# Reshaping a nanobody against an amino acid decarboxylase

The starting design is a nanobody that sits across helices and nearby loops of an amino acid decarboxylase from Lacticaseibacillus rhamnosus. All structures and binding outcomes here are computer predictions, not measurements.

Target sequence: MSDYPVPTYTTTVTQSDVTLIATVTVIGRDLLITITGGDHPHIGDVLTLTKDQPIQTIRYPSHDNRFHKDDLLALPSAKALQPLLPGSCTILAGLHIDHISKVQIQAALDLSHKLAPELMTWLKHQTFATSRPHYYGPDESPA

Starting nanobody: QVQLVESGGGLVQPGRSLRLSCAASGYPLDLYSSAWYRQAPGKQRELVASINVNDIINYADSVKGRFTISRDNGKNTVYLQMNSLKPEDTAVYYCNVAEDIYWGQGTQVTVSS

Backbone model:
């Protein structure tokens, strides 16, 4: 394991002709994650979180045959990663399948649960640079 | 996949209390918003109470102060405590998870003398 996290990590999961691709980009101590799939990948929503901040979601409007609630695809990963986050995390999610069926919606949700442990396992094995403490008081010292 | 099973409905007199339970199997409930809806005969299904992933709760105006939604993650169950029941609360109550994706079968609540 290097002294710095790998700058990108990609994993792919497939079920019932639906494929989700998750990509993590490391920016210092922060994570940028995309979760996309389908025929015409896009960004339907944005989730933001830190270890201590609640998950916030912005949904972009859509008038095509996209899965209406793309943030649902990110929530299992957001919840799983949150206690492990070294900094901020932004998750961009979007699934587009023309005339998506109920079976495909169910498969996408099932796949989102398969992504979460893969991302969590990857994150647990990373080492992030830490800020050197400069807030030591008179009674405190490095060990 | 999530399966939802409601329980706790029944026939009660006005002013009494009931507690509805919605037990989920499959995925943890706290990953998604949970809600209770109700549908009286001849009416459209309406939101009663919701709790989102950040534990922010909303109630329909008609039930505020009388109903309480809560979630027990250890039992993977969402509850609706219904106090001071009125005849107009008579409906089939439905558990809902992940907005409109997962629904239970419904449990009947009847408030009558």
């Amino acid at each position: 394991m290097s002294d710095y996290p790998v700058p990108t990590y990609t994993t792919t999961v497939t079920q019932s002709d639906v494929t989700l691709i998750a990509t993590v980009t490391v920016i210092g101590r922060d994570l940028l994650i995309t979760i996309t799939g389908g025929d015409h990948p896009h960004i339907g929503d944005v989730l933001t979180l830190t270890k201590d901040q609640p998950i916030q979601t912005i949904r972009y409007p859509s008038h095509d045959n996209r899965f209406h609630k793309d943030d649902l695809l990110a929530l299992p990963s957001a919840k799983a990663l949150q206690p492990l986050l070294p900094g901020s995390c932004t998750i961009l999610a979007g699934l587009h399948i023309d005339h998506i069926s109920k079976v495909q919606i169910q498969a996408a949700l099932d796949l989102s649960h398969k992504l979460a442990p893969e991302l969590m396992t990857w994150l647990k094995h990373q080492t992030f640079a830490t800020s050197r403490p400069h807030y030591y008081g008179p009674d405190e010292s490095p060990a | 996949q999530v399966q939802l099973v409601e329980s706790g409905g029944g026939l009660v007199q006005p002013g009494r209390s009931l507690r509805l339970s919605c037990a989920a199997s499959g995925y943890p409930l706290d990953l998604y918003s949970s809600a209770w809806y109700r549908q009286a005969p001849g009416k459209q299904r309406e939101l009663v109470a919701s709790i989102n992933v950040n534990d922010i709760i909303n109630y329909a105006d008609s039930v505020k102060g009388r109903f309480t939604i809560s979630r027990d993650n250890g039992k993977n169950t969402v509850y609706l405590q219904m106090n001071s029941l009125k005849p107009e609360d008579t409906a089939v109550y439905y558990c809902n998870v992940a907005e409109d994706i997962y629904w239970g079968q419904g449990t009947q609540v009847t408030v009558s003398s």

Numbering runs sequentially along each chain, without an antibody scheme. In the binder's first binding loop, CDR1, Tyr27, Leu31 and Tyr32 meet the target's helices. In CDR2, Val53 rests on target Leu75, and Asn54 reaches target Pro54 and Ile55. In CDR3, Glu99 and Asp100 face a basic patch, while Ile101 and Tyr102 cover target Leu109.

## Round 1: Y27H, Y32L, E99Y

Binder Tyr27 contacts target Asp110 and His113, Tyr32 contacts target Leu72 and His113, and Glu99 forms salt bridges with target Arg59 and Lys69. The predicted outcome of swapping all three is a large loss of affinity. The variant cannot be placed reliably, so no single swap takes the blame, and the starting design stays.

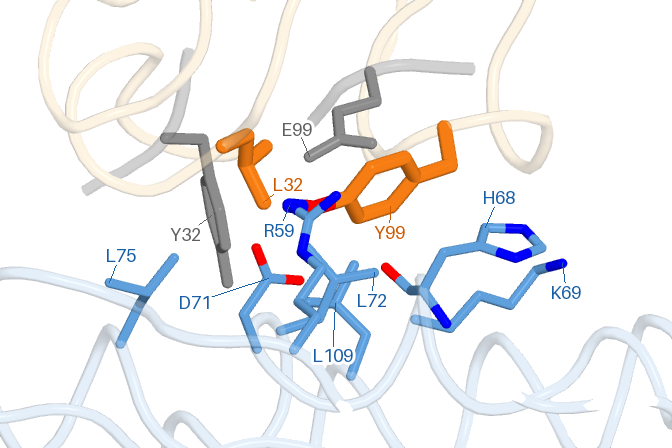
E99Y and Y32L near target Arg59, Lys69 and Leu72, with old side chains gray, new ones orange and target residues blue. These views use one predicted model apiece and draw its polar contacts as dashes; a bond that most other predictions lack is treated as absent in the text.

## Round 2: Y27V, Y32A, I101G

The same two binder tyrosines shrink, and Ile101 gives up the side chain that lies on target Leu109. Per the model, this probably lowers affinity sharply. No dependable pose emerges, perhaps because so much packing surface is gone, and the swaps are dropped.

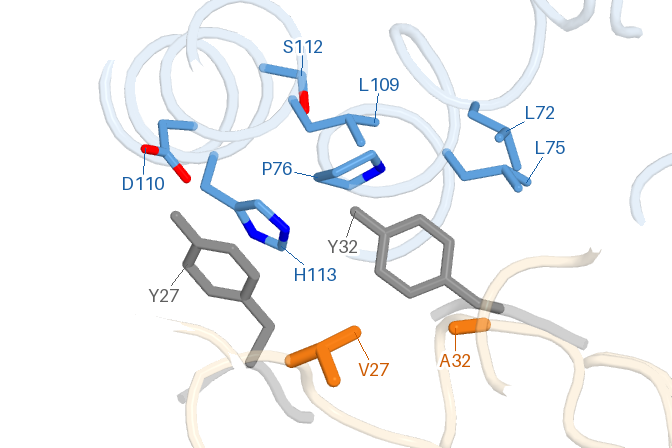
Y32A and Y27V, overlaid on the earlier pose, near target Leu72, Asp110 and His113.

## Round 3: D30F

Asp30 in CDR1 only grazes target Lys79. Relative to the starting design, D30F makes the predicted interaction stronger. Phe30 packs against that lysine, whose long hydrocarbon stem plausibly offers a ring more than its charge offered the aspartate. D30F is carried forward.

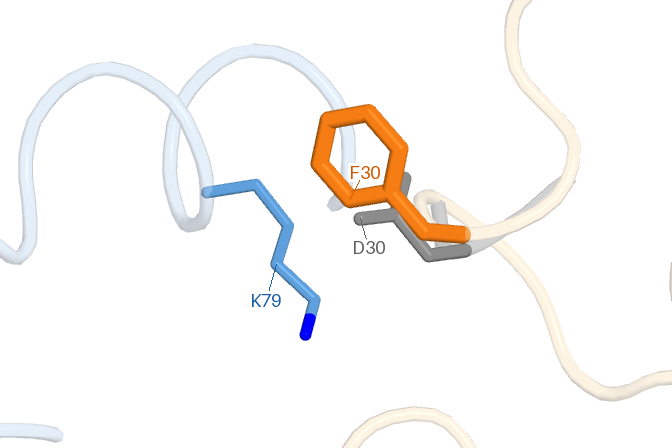
D30F beside target Lys79.

## Round 4: F30N, L31V, E99G

Binder Phe30 leans on target Lys79, Leu31 on target Pro76 and Lys79, and Glu99 pairs with the basic patch. The computed verdict on these swaps is that they destabilize binding.

Val31 adds contacts with target Leu75 and His113, but Asn30 hardly reaches the lysine and Gly99 holds nothing steadily. Binder Gln1 also loses its backbone hydrogen bond to target Asp110. The losses probably outweigh the new packing, and the set is discarded.

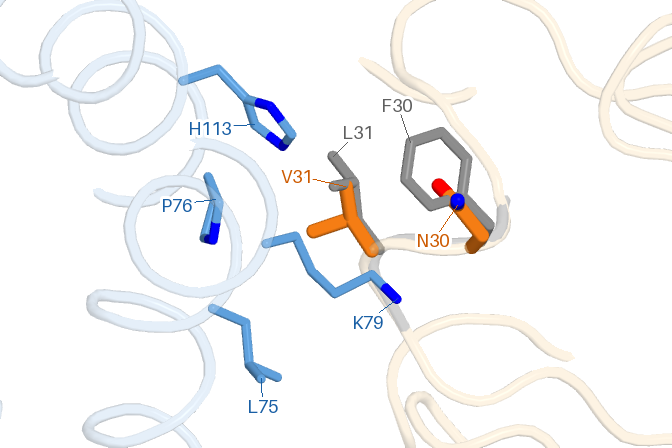
L31V and F30N with target Leu75, Pro76, Lys79 and His113.

## Round 5: Y27V, L31M, Y102A

In the best design so far, Tyr27 hydrogen-bonds to target Asp110, Leu31 sits against target Pro76 and Lys79, and Tyr102 hydrogen-bonds to target Gln106. The expected effect of the swaps is much weaker binding, so none is kept. Removing two hydrogen-bonding rings may be responsible, but the modelled placement is too uncertain to tell.

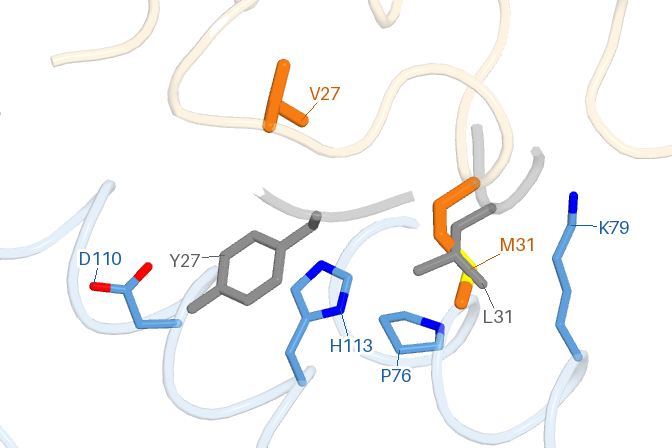
L31M and Y27V near target Pro76, Lys79, Asp110 and His113.

## Round 6: F30E, E99Q

An acid replaces the binder's ring on target Lys79, and a neutral amide replaces its acid facing target Arg59 and Lys69. In the prediction, this mutant looks like a big step backward and is set aside. It has no trustworthy pose, and either lost packing or lost charge pairing could contribute.

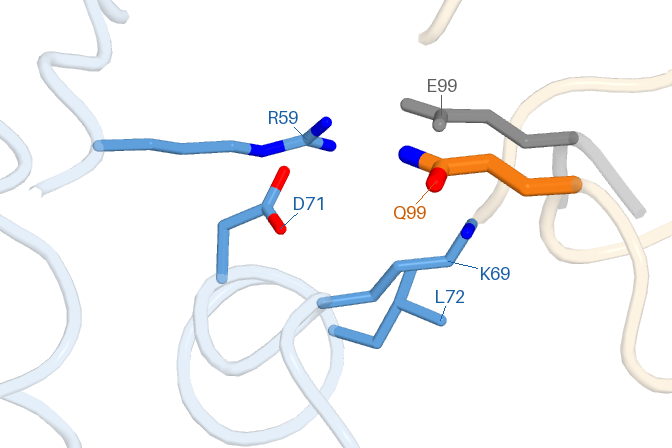
E99Q among target Arg59, Lys69, Asp71 and Leu72.

## Round 7: Y27L, E99Y, D100E

Binder Tyr27 touches target Asp110 and His113, while Glu99 and Asp100 both form salt bridges with target Lys69. For these swaps, the prediction is a steep loss of affinity. The complex is unresolved, though a reasonable inference is that a longer acid at binder position 100 cannot cover for the missing one at 99. The best design so far stands.

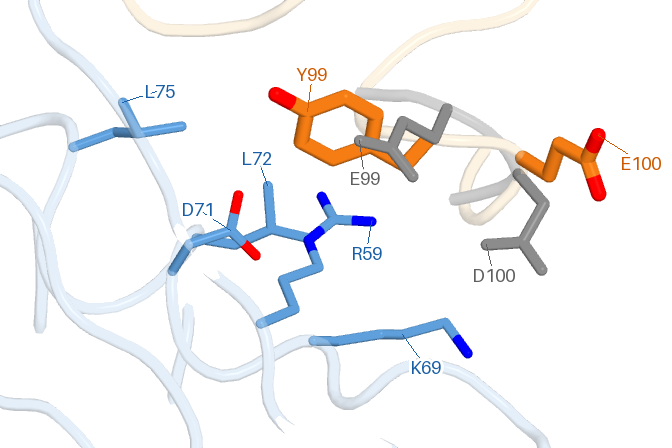
E99Y and D100E near target Arg59, Lys69 and Asp71.

## Round 8: Y27Q, N54W, Y102Q

Each binder residue swapped here makes a hydrogen bond: Tyr27 to target Asp110, Asn54 to the backbone of target Ile55, and Tyr102 to target Gln106. According to the model, affinity probably falls a long way. No convincing placement is found; disturbing all three loops, one with a bulky tryptophan, may be too much. Nothing carries forward.

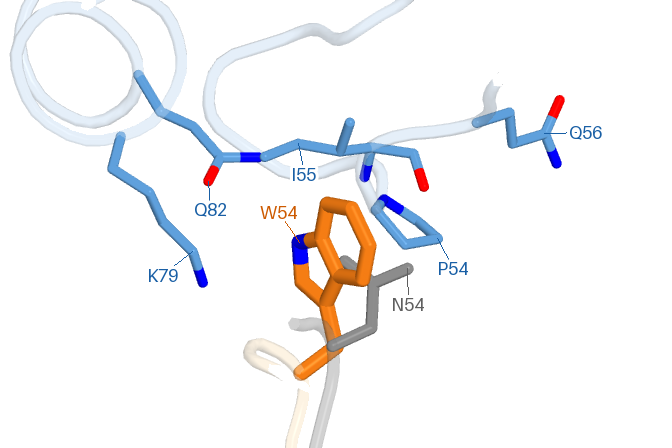
N54W, overlaid on the earlier pose, near target Pro54, Ile55 and Lys79.

## Round 9: E99Q

Binder Glu99 bridges to target Arg59 and Lys69, but also lies near the like charge of target Asp71. Compared with the best design so far, E99Q alone makes the modelled interaction far weaker.

Gln99 still rests on target Lys69, but both salt bridges vanish, and new packing by binder Ile101 and Tyr102 does not compensate. Because glutamine is nearly the same shape as glutamate, the charge is probably what counts. Glu99 stays.

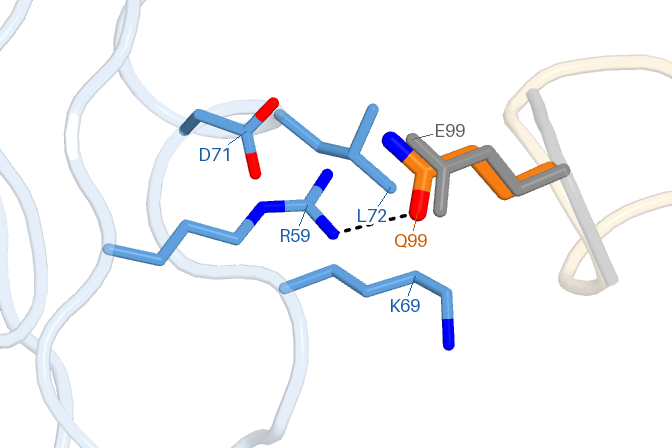
E99Q with target Arg59, Lys69 and Asp71.

## Round 10: L31V, N52D

Binder Leu31 touches target Pro76 and Lys79, while Asn52 in CDR2 has no lasting target contact. The pair is computed to stabilize binding.

Val31 nestles against target Leu75, Pro76 and His113, suggesting that a compact, branched side chain suits this spot. Asp52 makes no steady contact either, though an indirect contribution cannot be excluded. Both swaps are kept.

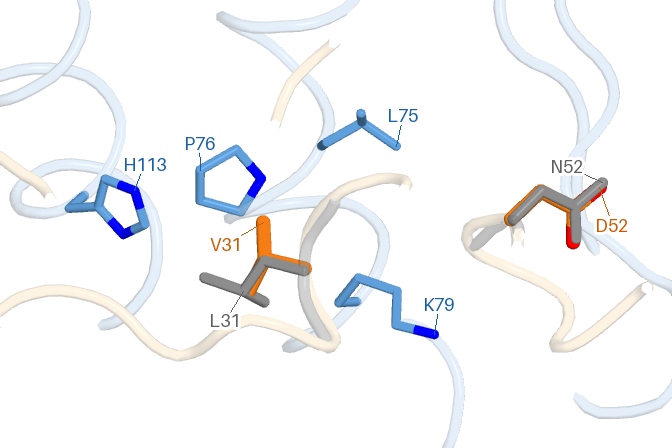
L31V and N52D, shown with target Leu75, Pro76, Lys79 and His113.

## Round 11: Y27S, Y32L, V53D

Binder Tyr27 and Tyr32 share target His113, while Val53 lies on target Leu75 and makes a backbone hydrogen bond to target Lys79. The likely effect, as modelled, is much weaker binding. There is no reliable structure to inspect, but losing two rings and putting a charge against leucine could both be costly. The swaps are dropped.

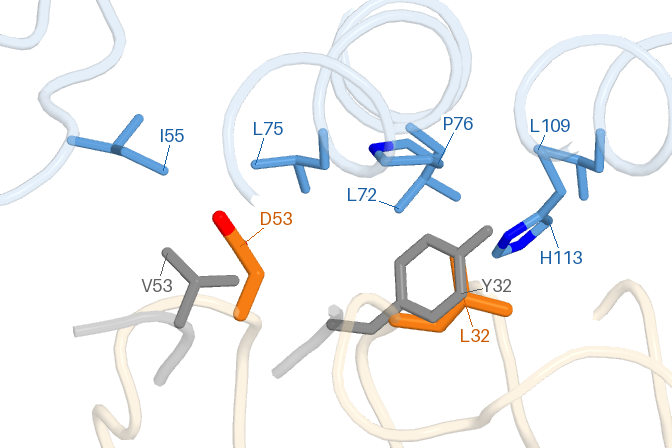
Y32L and V53D near target Leu72, Leu75 and His113.

## Round 12: Y27L, L29I, I101Y

Binder Tyr27 still engages target Asp110 and His113, Leu29 has no regular target partner, and Ile101 now rests on target Leu72. This mutant looks like an improvement in predicted binding, and all three swaps carry forward.

Tyr101 packs against target His68, Lys69 and Leu72 and hydrogen-bonds to the backbone of the first two, a plausible source of the gain. Leu27 and Ile29 make no steady contact, so Tyr27 is dispensable in this setting. Elsewhere, binder Gly26, Pro28 and Tyr32 gain contacts, while Gln1 and Tyr102 lose hydrogen bonds.

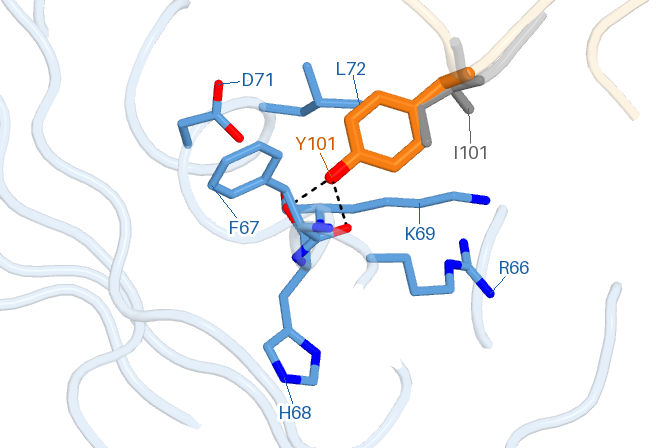
I101Y, with the old binder overlaid on the new pose, near target His68, Lys69 and Leu72.

## Round 13: Y32G, D55L, Y101H

Binder Tyr32 sits among target Leu72, Leu75 and His113, Asp55 in CDR2 pairs with target Lys79, and Tyr101 holds the target loop at His68 and Lys69. The predicted outcome is a large drop in affinity, and the variant is discarded. It has no credible pose, possibly because three attachment points change together.

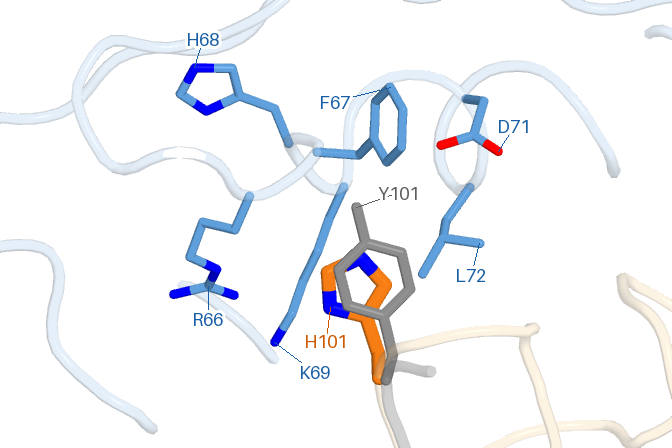
Y101H, overlaid on the earlier pose, near target His68, Lys69 and Leu72.

## Round 14: Y32F, N54S, D55K

Binder Tyr32 hydrogen-bonds to target His113 and the Leu72 backbone, Asn54 contacts target Pro54 and Ile55, and Asp55 bridges to target Lys79. Per the model, these swaps probably cut affinity severely, so none is kept. The placement is uncertain, but a missing hydroxyl, a shorter side chain and a lysine facing another lysine are all possible causes.

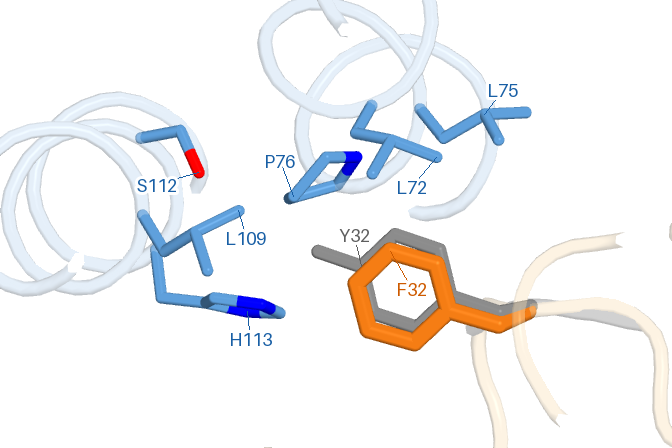
Y32F, overlaid on the earlier pose, among target Leu72, Leu75 and His113.

## Round 15: Y101I

Binder Tyr101, which contacts target His68, Lys69 and Leu72, returns to isoleucine. Relative to the best design so far, the computed interaction is weaker.

Ile101 touches only target Lys69 and has no hydroxyl to offer the loop backbone. Binder Tyr32 also loses its bond to target Leu72, and binder Asp55 its salt bridge. This lone reversal supports a real contribution from Tyr101 in round 12, and the tyrosine stays.

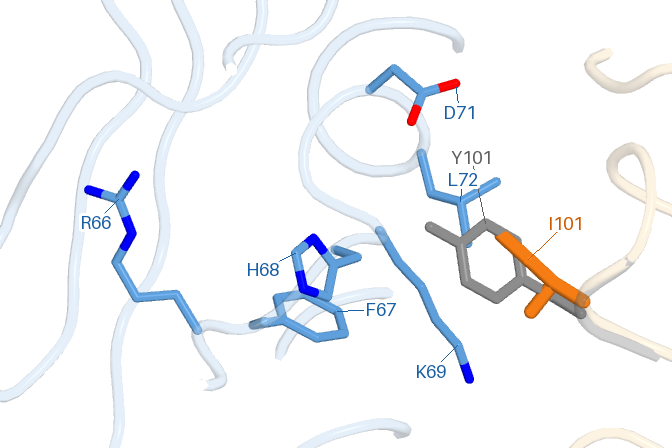
Y101I beside target His68, Lys69 and Leu72.

## Round 16: Y32S

Binder Tyr32 combines hydrogen bonding with packing against target Leu72, Leu75 and His113. The model's verdict on Y32S is strongly destabilizing for binding.

Ser32 merely brushes target Leu72, and binder Val31 loses touch with target Leu75. A hydroxyl apparently achieves little without the ring's reach and bulk. Tyr32 is retained.

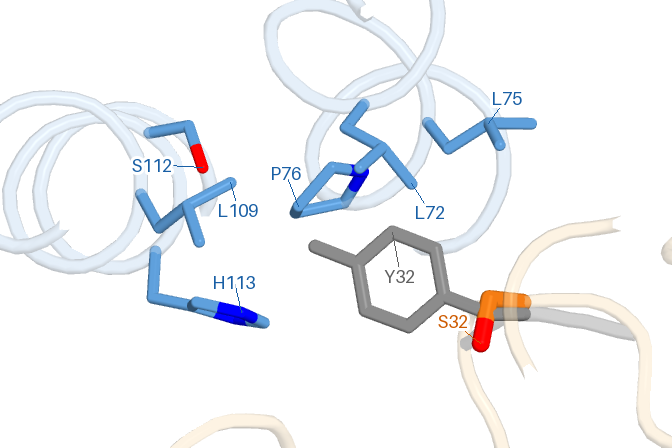
Y32S among target Leu72, Leu75 and His113.

## The resulting design

The overall best comes from round 12 and carries Y27L, L29I, D30F, L31V, N52D and I101Y. Its predicted binding is far better than the starting design's, and its interface is modelled with confidence.

Final nanobody: QVQLVESGGGLVQPGRSLRLSCAASGLPIFVYSSAWYRQAPGKQRELVASIDVNDIINYADSVKGRFTISRDNGKNTVYLQMNSLKPEDTAVYYCNVAEDYYWGQGTQVTVSS

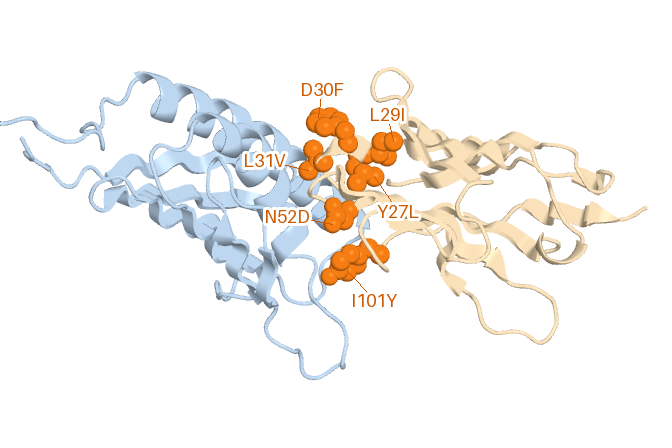
The whole final complex, with the target pale blue, the binder pale orange and side chains that differ from the start as orange spheres.

## What this target wants from a binder

The predictions most clearly favor three binder residues, each tested alone: Tyr32, a hydrogen-bonding ring against target Leu72, Leu75 and His113; Glu99, an acid that ends up paired with target Arg59; and Tyr101, which reaches the target backbone at His68 and Lys69.

With less direct evidence, they favor small hydrophobic side chains at binder positions 31 and 53 against target Leu75, Asn54 beside target Ile55, and Asp55 opposite target Lys79. Binder Phe30 helps when introduced, although it is not among the final contacts, and position 27 need not stay aromatic.

The changes to avoid, by these predictions, are neutralizing binder position 99, shrinking 32 and returning 101 to isoleucine. Putting a charge at 53 or removing the acid at 55 also looks risky, though both are tested only alongside other swaps.